Edits to a minibinder against a sugar phosphate isomerase/epimerase

Target, a sugar phosphate isomerase/epimerase sequence from the Rhizobium/Agrobacterium group, possibly a single domain: MNVGKLEARNAIRLLCYKWHARSHSGELAPDFRIFLDWLNAGGYGHYVEFESETSPSQDVRTWFTDEFKRA

Starting binder, 89 residues: MSDIDRFLAAFLEAVIEVYSEKTGVPKESLSDKIALNKLVANEAAIEVWLKVAAKFSKIQEKEGSVSDEKMEELKELAIKELRKVDFNQ

Predicted structure:
């Protein structure tokens, strides 16, 4: 049916790298809203539809933020 | 090292293996960073990642962790699928 939360988390990990590598402005700080819009427009919206105790978008924001905190 | 970090490393090794095989570039001149760049630039390779990652995730859910044996199986699957990908220079 839908992808599970763990599969979504694992996919988002790579998609953060893809988004970052392909963004026009490596000079801009990562912006979660832009990333989320990009996922939906790029056919990856199903990764933001899993069952969540909070909401899928809050979980994805956490994963996105964690991924770009690593220096 | 988390299981997802282990899986990413194993998958990038598969990318290095197949890229070297197809292009003749020595594996010694390839790094995980180079392999990641090749991966994220190639839509077909990304689809292989998503496919194999789904299987990795299923193992994580069922077993709580991913053994070295299962990780090697996932890497071999990744190599098999990546051989179908055209890594244009």
């Amino acid at each position: 049916m839908n992808v599970g939360k763990l599969e979504a988390r694992n996919a988002i990990r790579l998609l953060c790298y893809k988004w970052h590598a392909r963004s026009h402005s490596g000079e801009l700080a990562p912006d979660f809203r832009i990333f989320l819009d990009w996922l939906n427009a790029g056919g990856y919206g199903h990764y933001v539809e899993f069952e969540s105790e909070t909401s899928p978008s809050q979980d994805v924001r956490t994963w996105f933020t964690d991924e770009f905190k690593r220096a | 090292m988390s299981d997802i970090d282990r899986f990413l490393a194993a998958f990038l090794e598969a990318v290095i293996e197949v890229y070297s095989e197809k292009t003749g570039v020595p594996k010694e001149s390839l790094s995980d960073k180079i392999a990641l760049n090749k991966l994220v630039a190639n839509e077909a390779a990304i689809e292989v990642w998503l496919k194999v990652a789904a299987k990795f995730s299923k193992i994580q859910e069922k077993e709580g962790s991913v053994s070295d044996e299962k990780m090697e199986e996932l890497k071999e699957l990744a190599i098999k699928e990546l051989r179908k990908v055209d890594f244009n220079q």

The site lay on the target's helices, where the nonpolar or aromatic L6, A11, L14, L15, Y17 and Y47 sat among the polar or charged E7, N10, R13, K18 and R22. Binder helix 1 met target N10 and R13, helix 2 covered target L14, Y17 and K18, and helix 3 ran from target R22 to L6. All structures and binding outcomes were computed, and none was measured. Edited positions always belong to the binder, and each variant was made from and compared with the running best, initially the starting design.

Variant 1, L to R at position 8 and L to I at position 50, was predicted to bind far worse. Binder L8 had only grazed target R13 and Y17, whereas binder L50 had rested against target A11 and Y47. Isoleucine branches closer to the backbone than leucine and may have fitted that patch poorly, but the variant could not be placed reliably on the target.

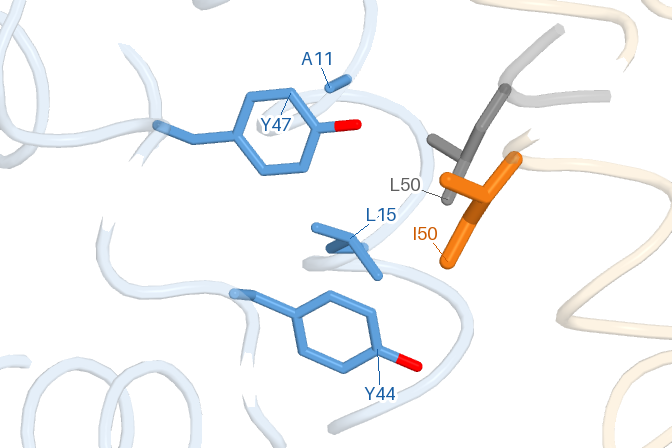
L to I at binder position 50 beside target A11, L15, Y44 and Y47, with the old side chain gray, the new one orange and target residues blue. Here and below, any dashes link polar atoms that lie close in one sampled model; only those that persist from model to model count as bonds in the text.

Variant 2 changed L to N at position 36 and L to F at position 50, and was predicted to bind far worse. No dependable pose emerged. A polar amide replaced the leucine lying on target Y17, and a rigid ring replaced the one on target A11 and Y47, so either nonpolar contact could have suffered.

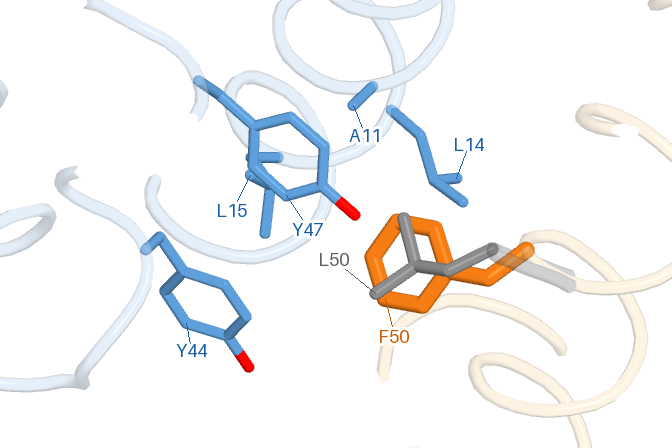
L to F at binder position 50, near target A11, L14, L15 and Y47.

With V to A at position 40 and E to F at position 61, variant 3 was predicted to bind worse. On helix 2, binder A40 still touched target Y17 but lost valine's packing against target K18 and the backbone hydrogen bond to target R22. On helix 3, binder F61 gave up the contact with target L6, so both ends of the interface were affected.

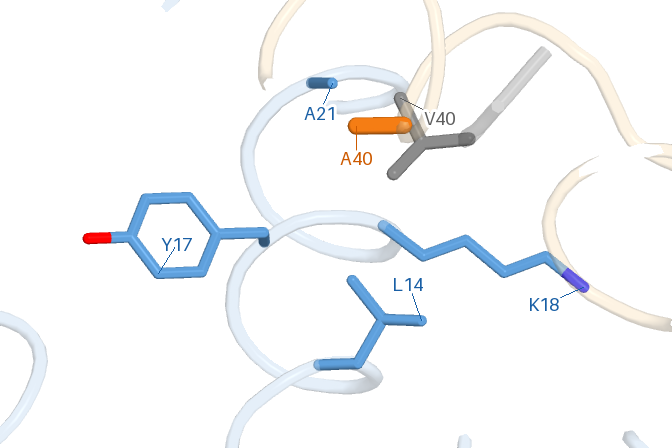
V to A at binder position 40, near target L14, Y17 and K18.

Variant 4, I to V at position 4 and V to G at position 40, was predicted to bind far worse. Both edits shortened side chains that had met the target, the first at its N10 and the second at its Y17 and K18. Glycine also tends to loosen helices, though the placement was too uncertain to show a cause.

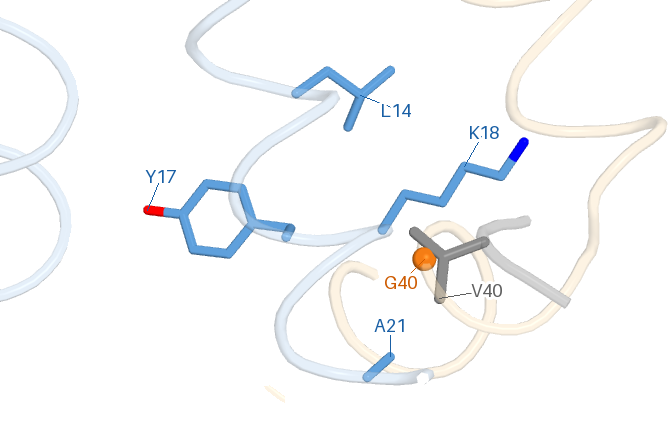
V to G at binder position 40, near target L14, Y17 and K18.

Variant 5 combined L to Y at position 36, L to W at position 50 and Q to F at position 60, and was predicted to bind far worse. Its pose was unresolved. The rings may have crowded the leucine sites on target Y17, A11 and Y47, and phenylalanine could not reproduce the side-chain hydrogen bonding that binder Q60 offered target N10.

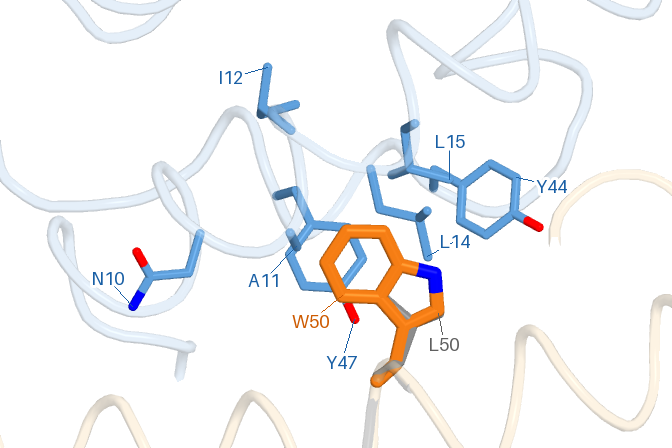
L to W at binder position 50, with the variant laid onto the earlier pose near target A11, L14, L15 and Y47.

Variant 6, D to H at position 5, I to M at position 46 and S to M at position 57, was predicted to bind worse. The binder adopted a different pose. Position 5 exchanged a salt bridge with target R13 for contacts with target Y17, H20 and A21, including a hydrogen bond to that histidine. Position 46 moved from target K18 to N10, and position 57 left target E7 and N10. The new contacts apparently did not make up for the old.

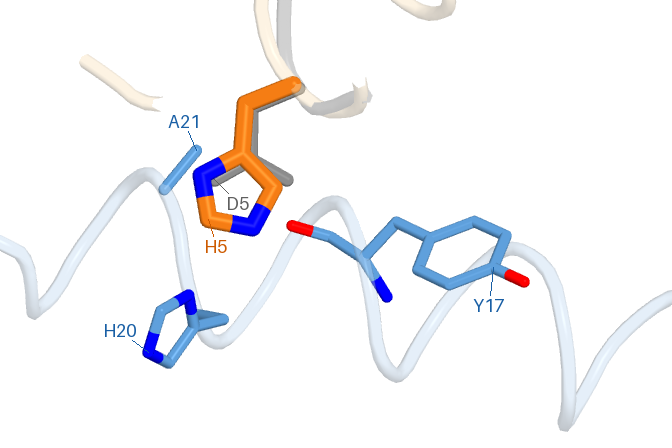
D to H at binder position 5, with the old binder laid onto the new pose near target Y17, H20 and A21.

Changing W to Y at position 49 and L to I at position 50 gave variant 7, which was predicted to bind worse. Binder Y49 preserved the contact with target L14 and added a hydrogen bond to the backbone of target N10. Binder I50, however, lost target A11 and scarcely reached target Y47, suggesting that shape mattered here even between side chains of equal size.

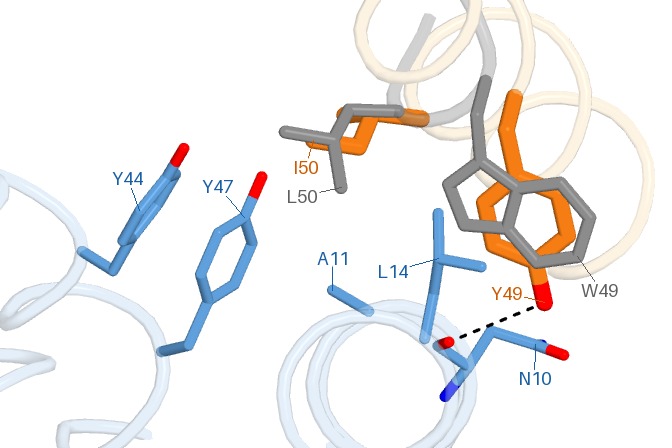
W to Y at binder position 49 and L to I at position 50, near target N10, A11, L14 and Y47.

Variant 8, A to V at position 41, N to W at position 42 and E to G at position 43, was predicted to bind worse. None of the new residues, spanning the turn between helices 2 and 3, held a lasting target contact. The salt bridges from binder E43 to target K18 and R22 disappeared, as did the backbone hydrogen bonds to that arginine. Leaving this basic pair without partners probably outweighed new contacts with target L14 and Y44.

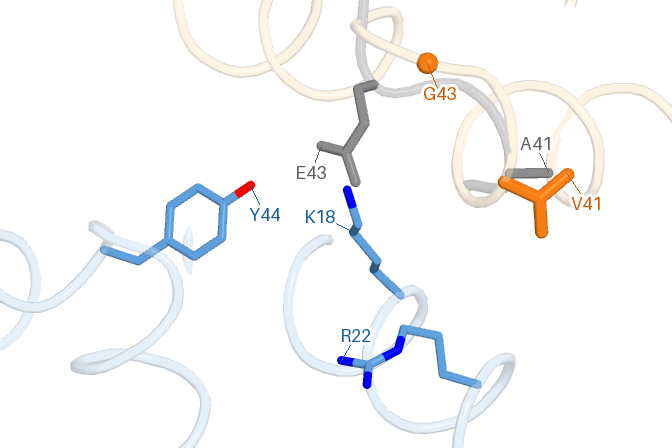
E to G at binder position 43 and A to V at position 41, near target K18, R22 and Y44.

Variant 9 carried W to A at position 49, S to R at position 57 and Q to V at position 60, and was predicted to bind far worse. These helix 3 edits removed the ring on target L14 and replaced both residues that hydrogen bonded to target N10. Arginine may also have been too large for the serine's place, but no reliable complex was available to check.

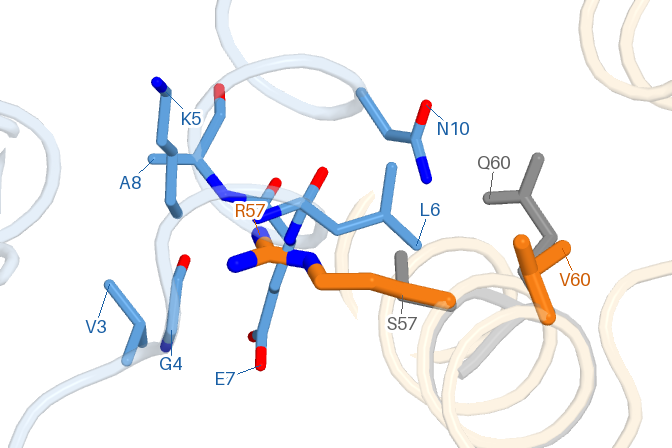
S to R at binder position 57 and Q to V at position 60, with the variant laid onto the earlier pose near target L6, E7 and N10.

Variant 10, D to N at position 5, I to F at position 46 and L to F at position 50, was predicted to bind far worse. It lacked the charge that had paired with target R13, and carried rings where aliphatic chains had met target K18, A11 and Y47. With its placement uncertain, lost attraction and crowding both remained plausible.

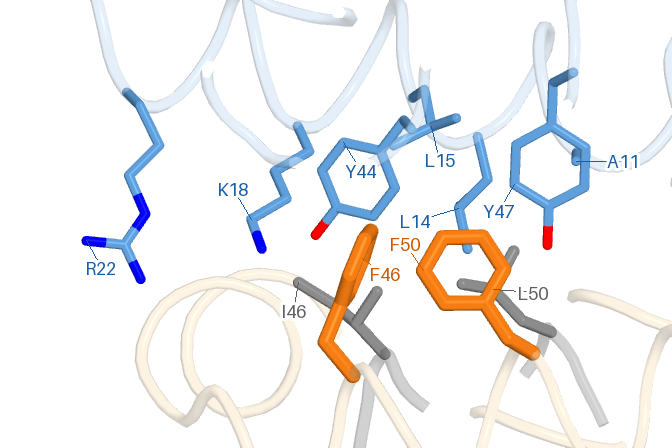
L to F at binder position 50 and I to F at position 46, near target A11, K18 and Y47.

Variant 11, L to R at position 8 and W to Y at position 49, was predicted to bind better and became the running best. Where leucine had made only glancing contact, binder R8 lay against target Y17 and formed a salt bridge with target E67, despite the like charge of target R13 nearby. Binder Y49 kept a ring on target L14 while packing against and hydrogen bonding to target N10, which lost its bonds to binder S57 and Q60. Each edit had earlier accompanied isoleucine at position 50, suggesting that the isoleucine had been the liability or that these two edits worked best together.

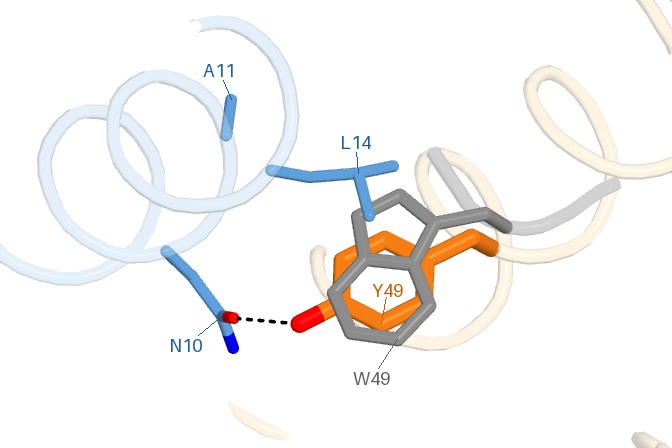
W to Y at binder position 49, near target N10, A11 and L14.

With binder R8 and Y49 carried forward, variant 12 added V to T at position 40 and L to I at position 50, and was predicted to bind far worse. No trustworthy pose was found. Threonine put a hydroxyl where valine had nestled among target L14, Y17 and K18, a possible cost that could not be separated from that of the isoleucine.

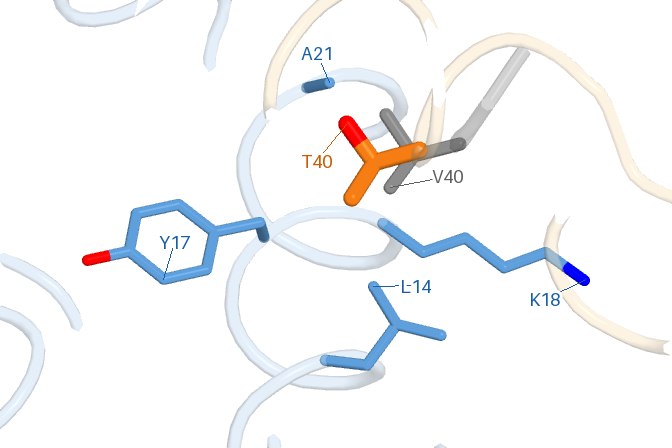
V to T at binder position 40, near target L14, Y17 and K18.

Variant 13, I to T at position 4 and E to Y at position 61, was predicted to bind worse. Binder I4 had packed against target R9 and N10, but the smaller, polar threonine merely brushed target N10 and R13. Position 61 stayed marginal beside target L6, making lost packing on helix 1 the likelier explanation, though it was not tested alone.

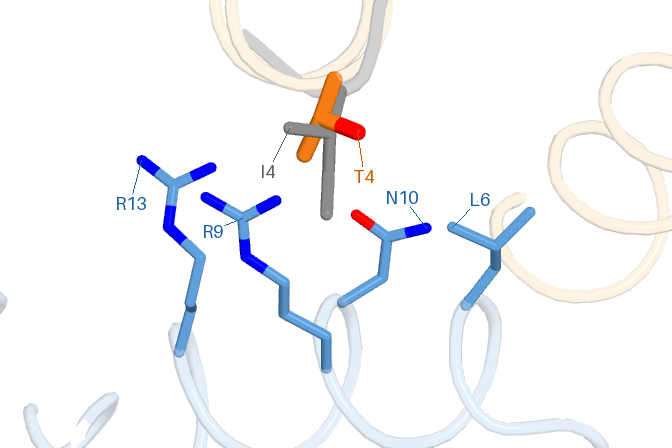
I to T at binder position 4, near target L6, R9, N10 and R13.

After E to S at position 43 and Y to K at position 49, variant 14 was predicted to bind worse. Serine lost the salt bridges to target K18 and R22, while lysine lost target N10 and hardly met target L14. The pose shifted, and binder D5 parted from target R13. Both edits made the binder more positive, which probably suited this basic helix poorly.

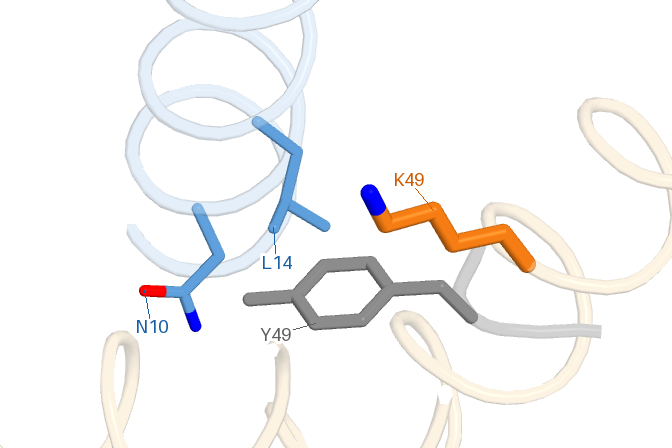
Y to K at binder position 49, near target N10 and L14.

Variant 15, I to Y at position 4 and E to Y at position 43, was predicted to bind about as well as the running best and was not kept. Binder Y4 retained target N10 and traded target R9 for R13, while the salt bridges from positions 5 and 43 vanished. New contacts with target N10 from binder Y49, F56 and S57 may have compensated.

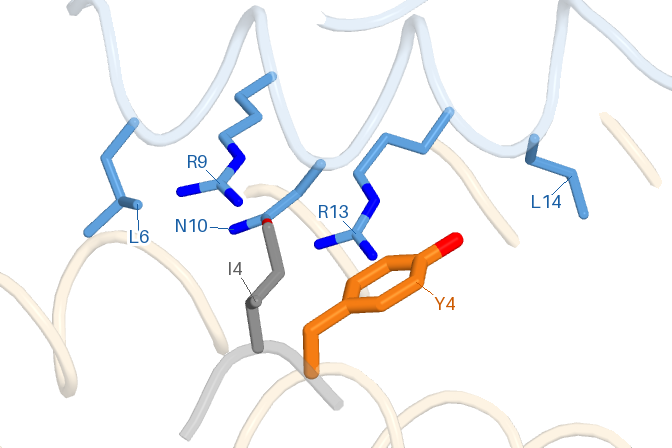
I to Y at binder position 4, near target R9, N10 and R13.

Variant 16 changed L to M at position 36, L to M at position 50 and I to K at position 79. It was predicted to bind better, and all three edits passed into the running best. Binder M36 kept target Y17 and added target L14, while binder M50 kept target A11 and Y47 and added target L15. Long, unbranched methionine may have followed these surfaces more closely than branched or aromatic chains could. Position 79, on helix 4, had no persistent target contact before or after, and no edit's share was isolated.

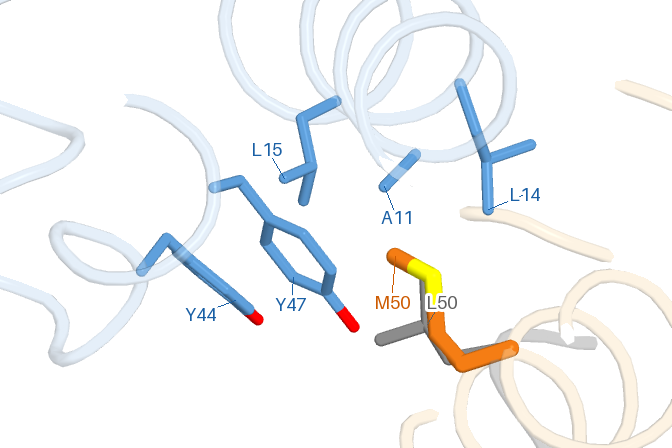
L to M at binder position 50, near target A11, L15 and Y47.

Variant 17, M to L at position 36 and E to D at position 43, was predicted to bind worse. The restored leucine touched target Y17 but no longer target L14, and the shorter aspartate still bridged to target K18 and R22. This was consistent with methionine's reach being useful, although poorer salt bridge geometry could also have contributed.

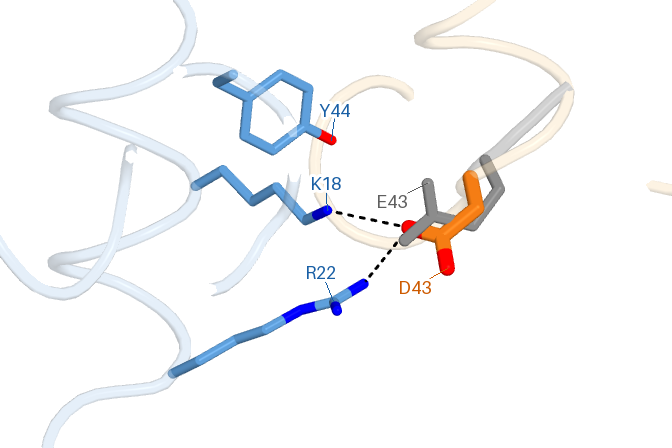
E to D at binder position 43, near target K18, R22 and Y44.

With L to W at position 39 and V to Y at position 40, variant 18 was predicted to bind far worse. Both original residues had sat on target L14, with the valine also against target Y17 and K18. Two large rings may have kept helix 2 from seating, but the pose was too doubtful to confirm this.

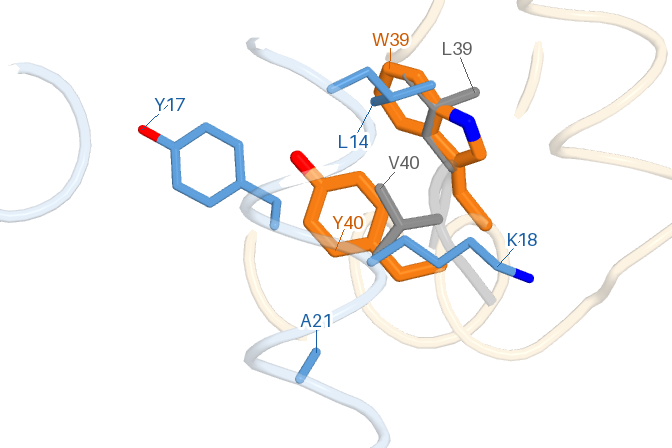
V to Y at binder position 40 and L to W at position 39, near target L14, Y17 and K18.

Variant 19, F to M at position 7, F to L at position 56 and S to T at position 57, was predicted to bind far worse. Position 7 lost target N10, and position 56 lost target L6. Binder T57 stayed on target L6 and hydrogen bonded to target N10, but surrendered serine's packing and hydrogen bond with target E7. Binder I4 also lost target R9 and R13, suggesting that the edits together loosened this end of the interface.

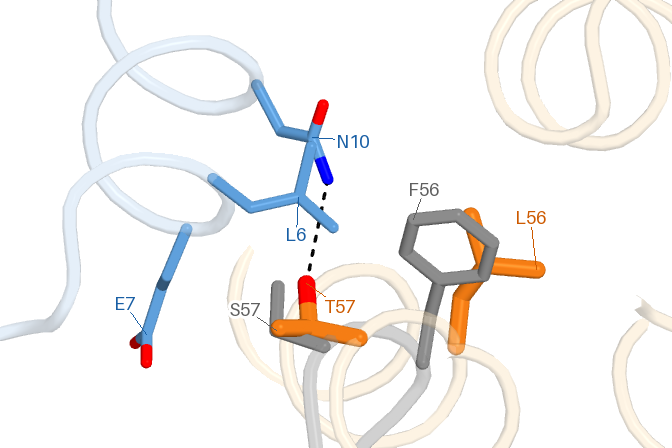
S to T at binder position 57 and F to L at position 56, near target L6, E7 and N10.

The overall best was variant 16, which differed from the start by binder R8, M36, Y49, M50 and K79. It was predicted to bind far better than the starting design, with a confidently modelled interface.

Final binder: MSDIDRFRAAFLEAVIEVYSEKTGVPKESLSDKIAMNKLVANEAAIEVYMKVAAKFSKIQEKEGSVSDEKMEELKELAKKELRKVDFNQ

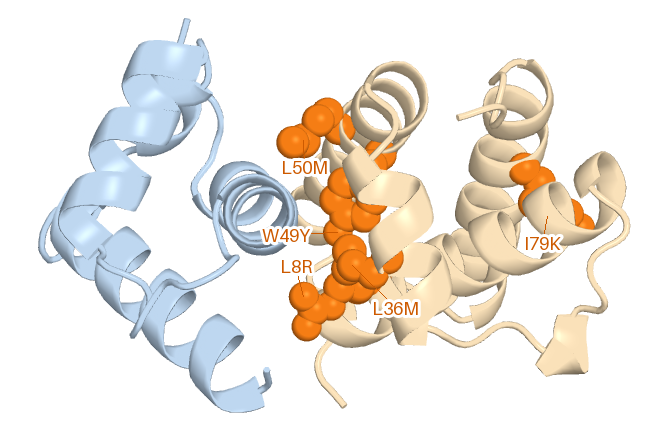
The whole final complex, with the target pale blue, the binder pale orange and side chains that differ from the start as orange spheres.

The predictions favored an aliphatic core around target L14, built from binder M36, L39, V40 and I46, with flexible binder M50 reaching target A11, L15 and Y47. Beside it they favored tyrosine at position 49, combining a ring for target L14 with a hydrogen bond to target N10. Near target L6, E7 and N10, the preferred design had substantial hydrophobic side chains at positions 4, 7 and 56 and a small serine at 57. Complementary charges lined the edge: binder D5 with target R13, binder R8 with target E67, and binder E43 with target K18 and R22, although one variant held level without the bridges from positions 5 and 43.

The predictions disfavored variants with isoleucine or aromatic rings at position 50, smaller, polar or much larger replacements for valine at 40, smaller residues at 4, or no ring at 49. Because every variant carried several edits, these preferences for individual positions remain inferences.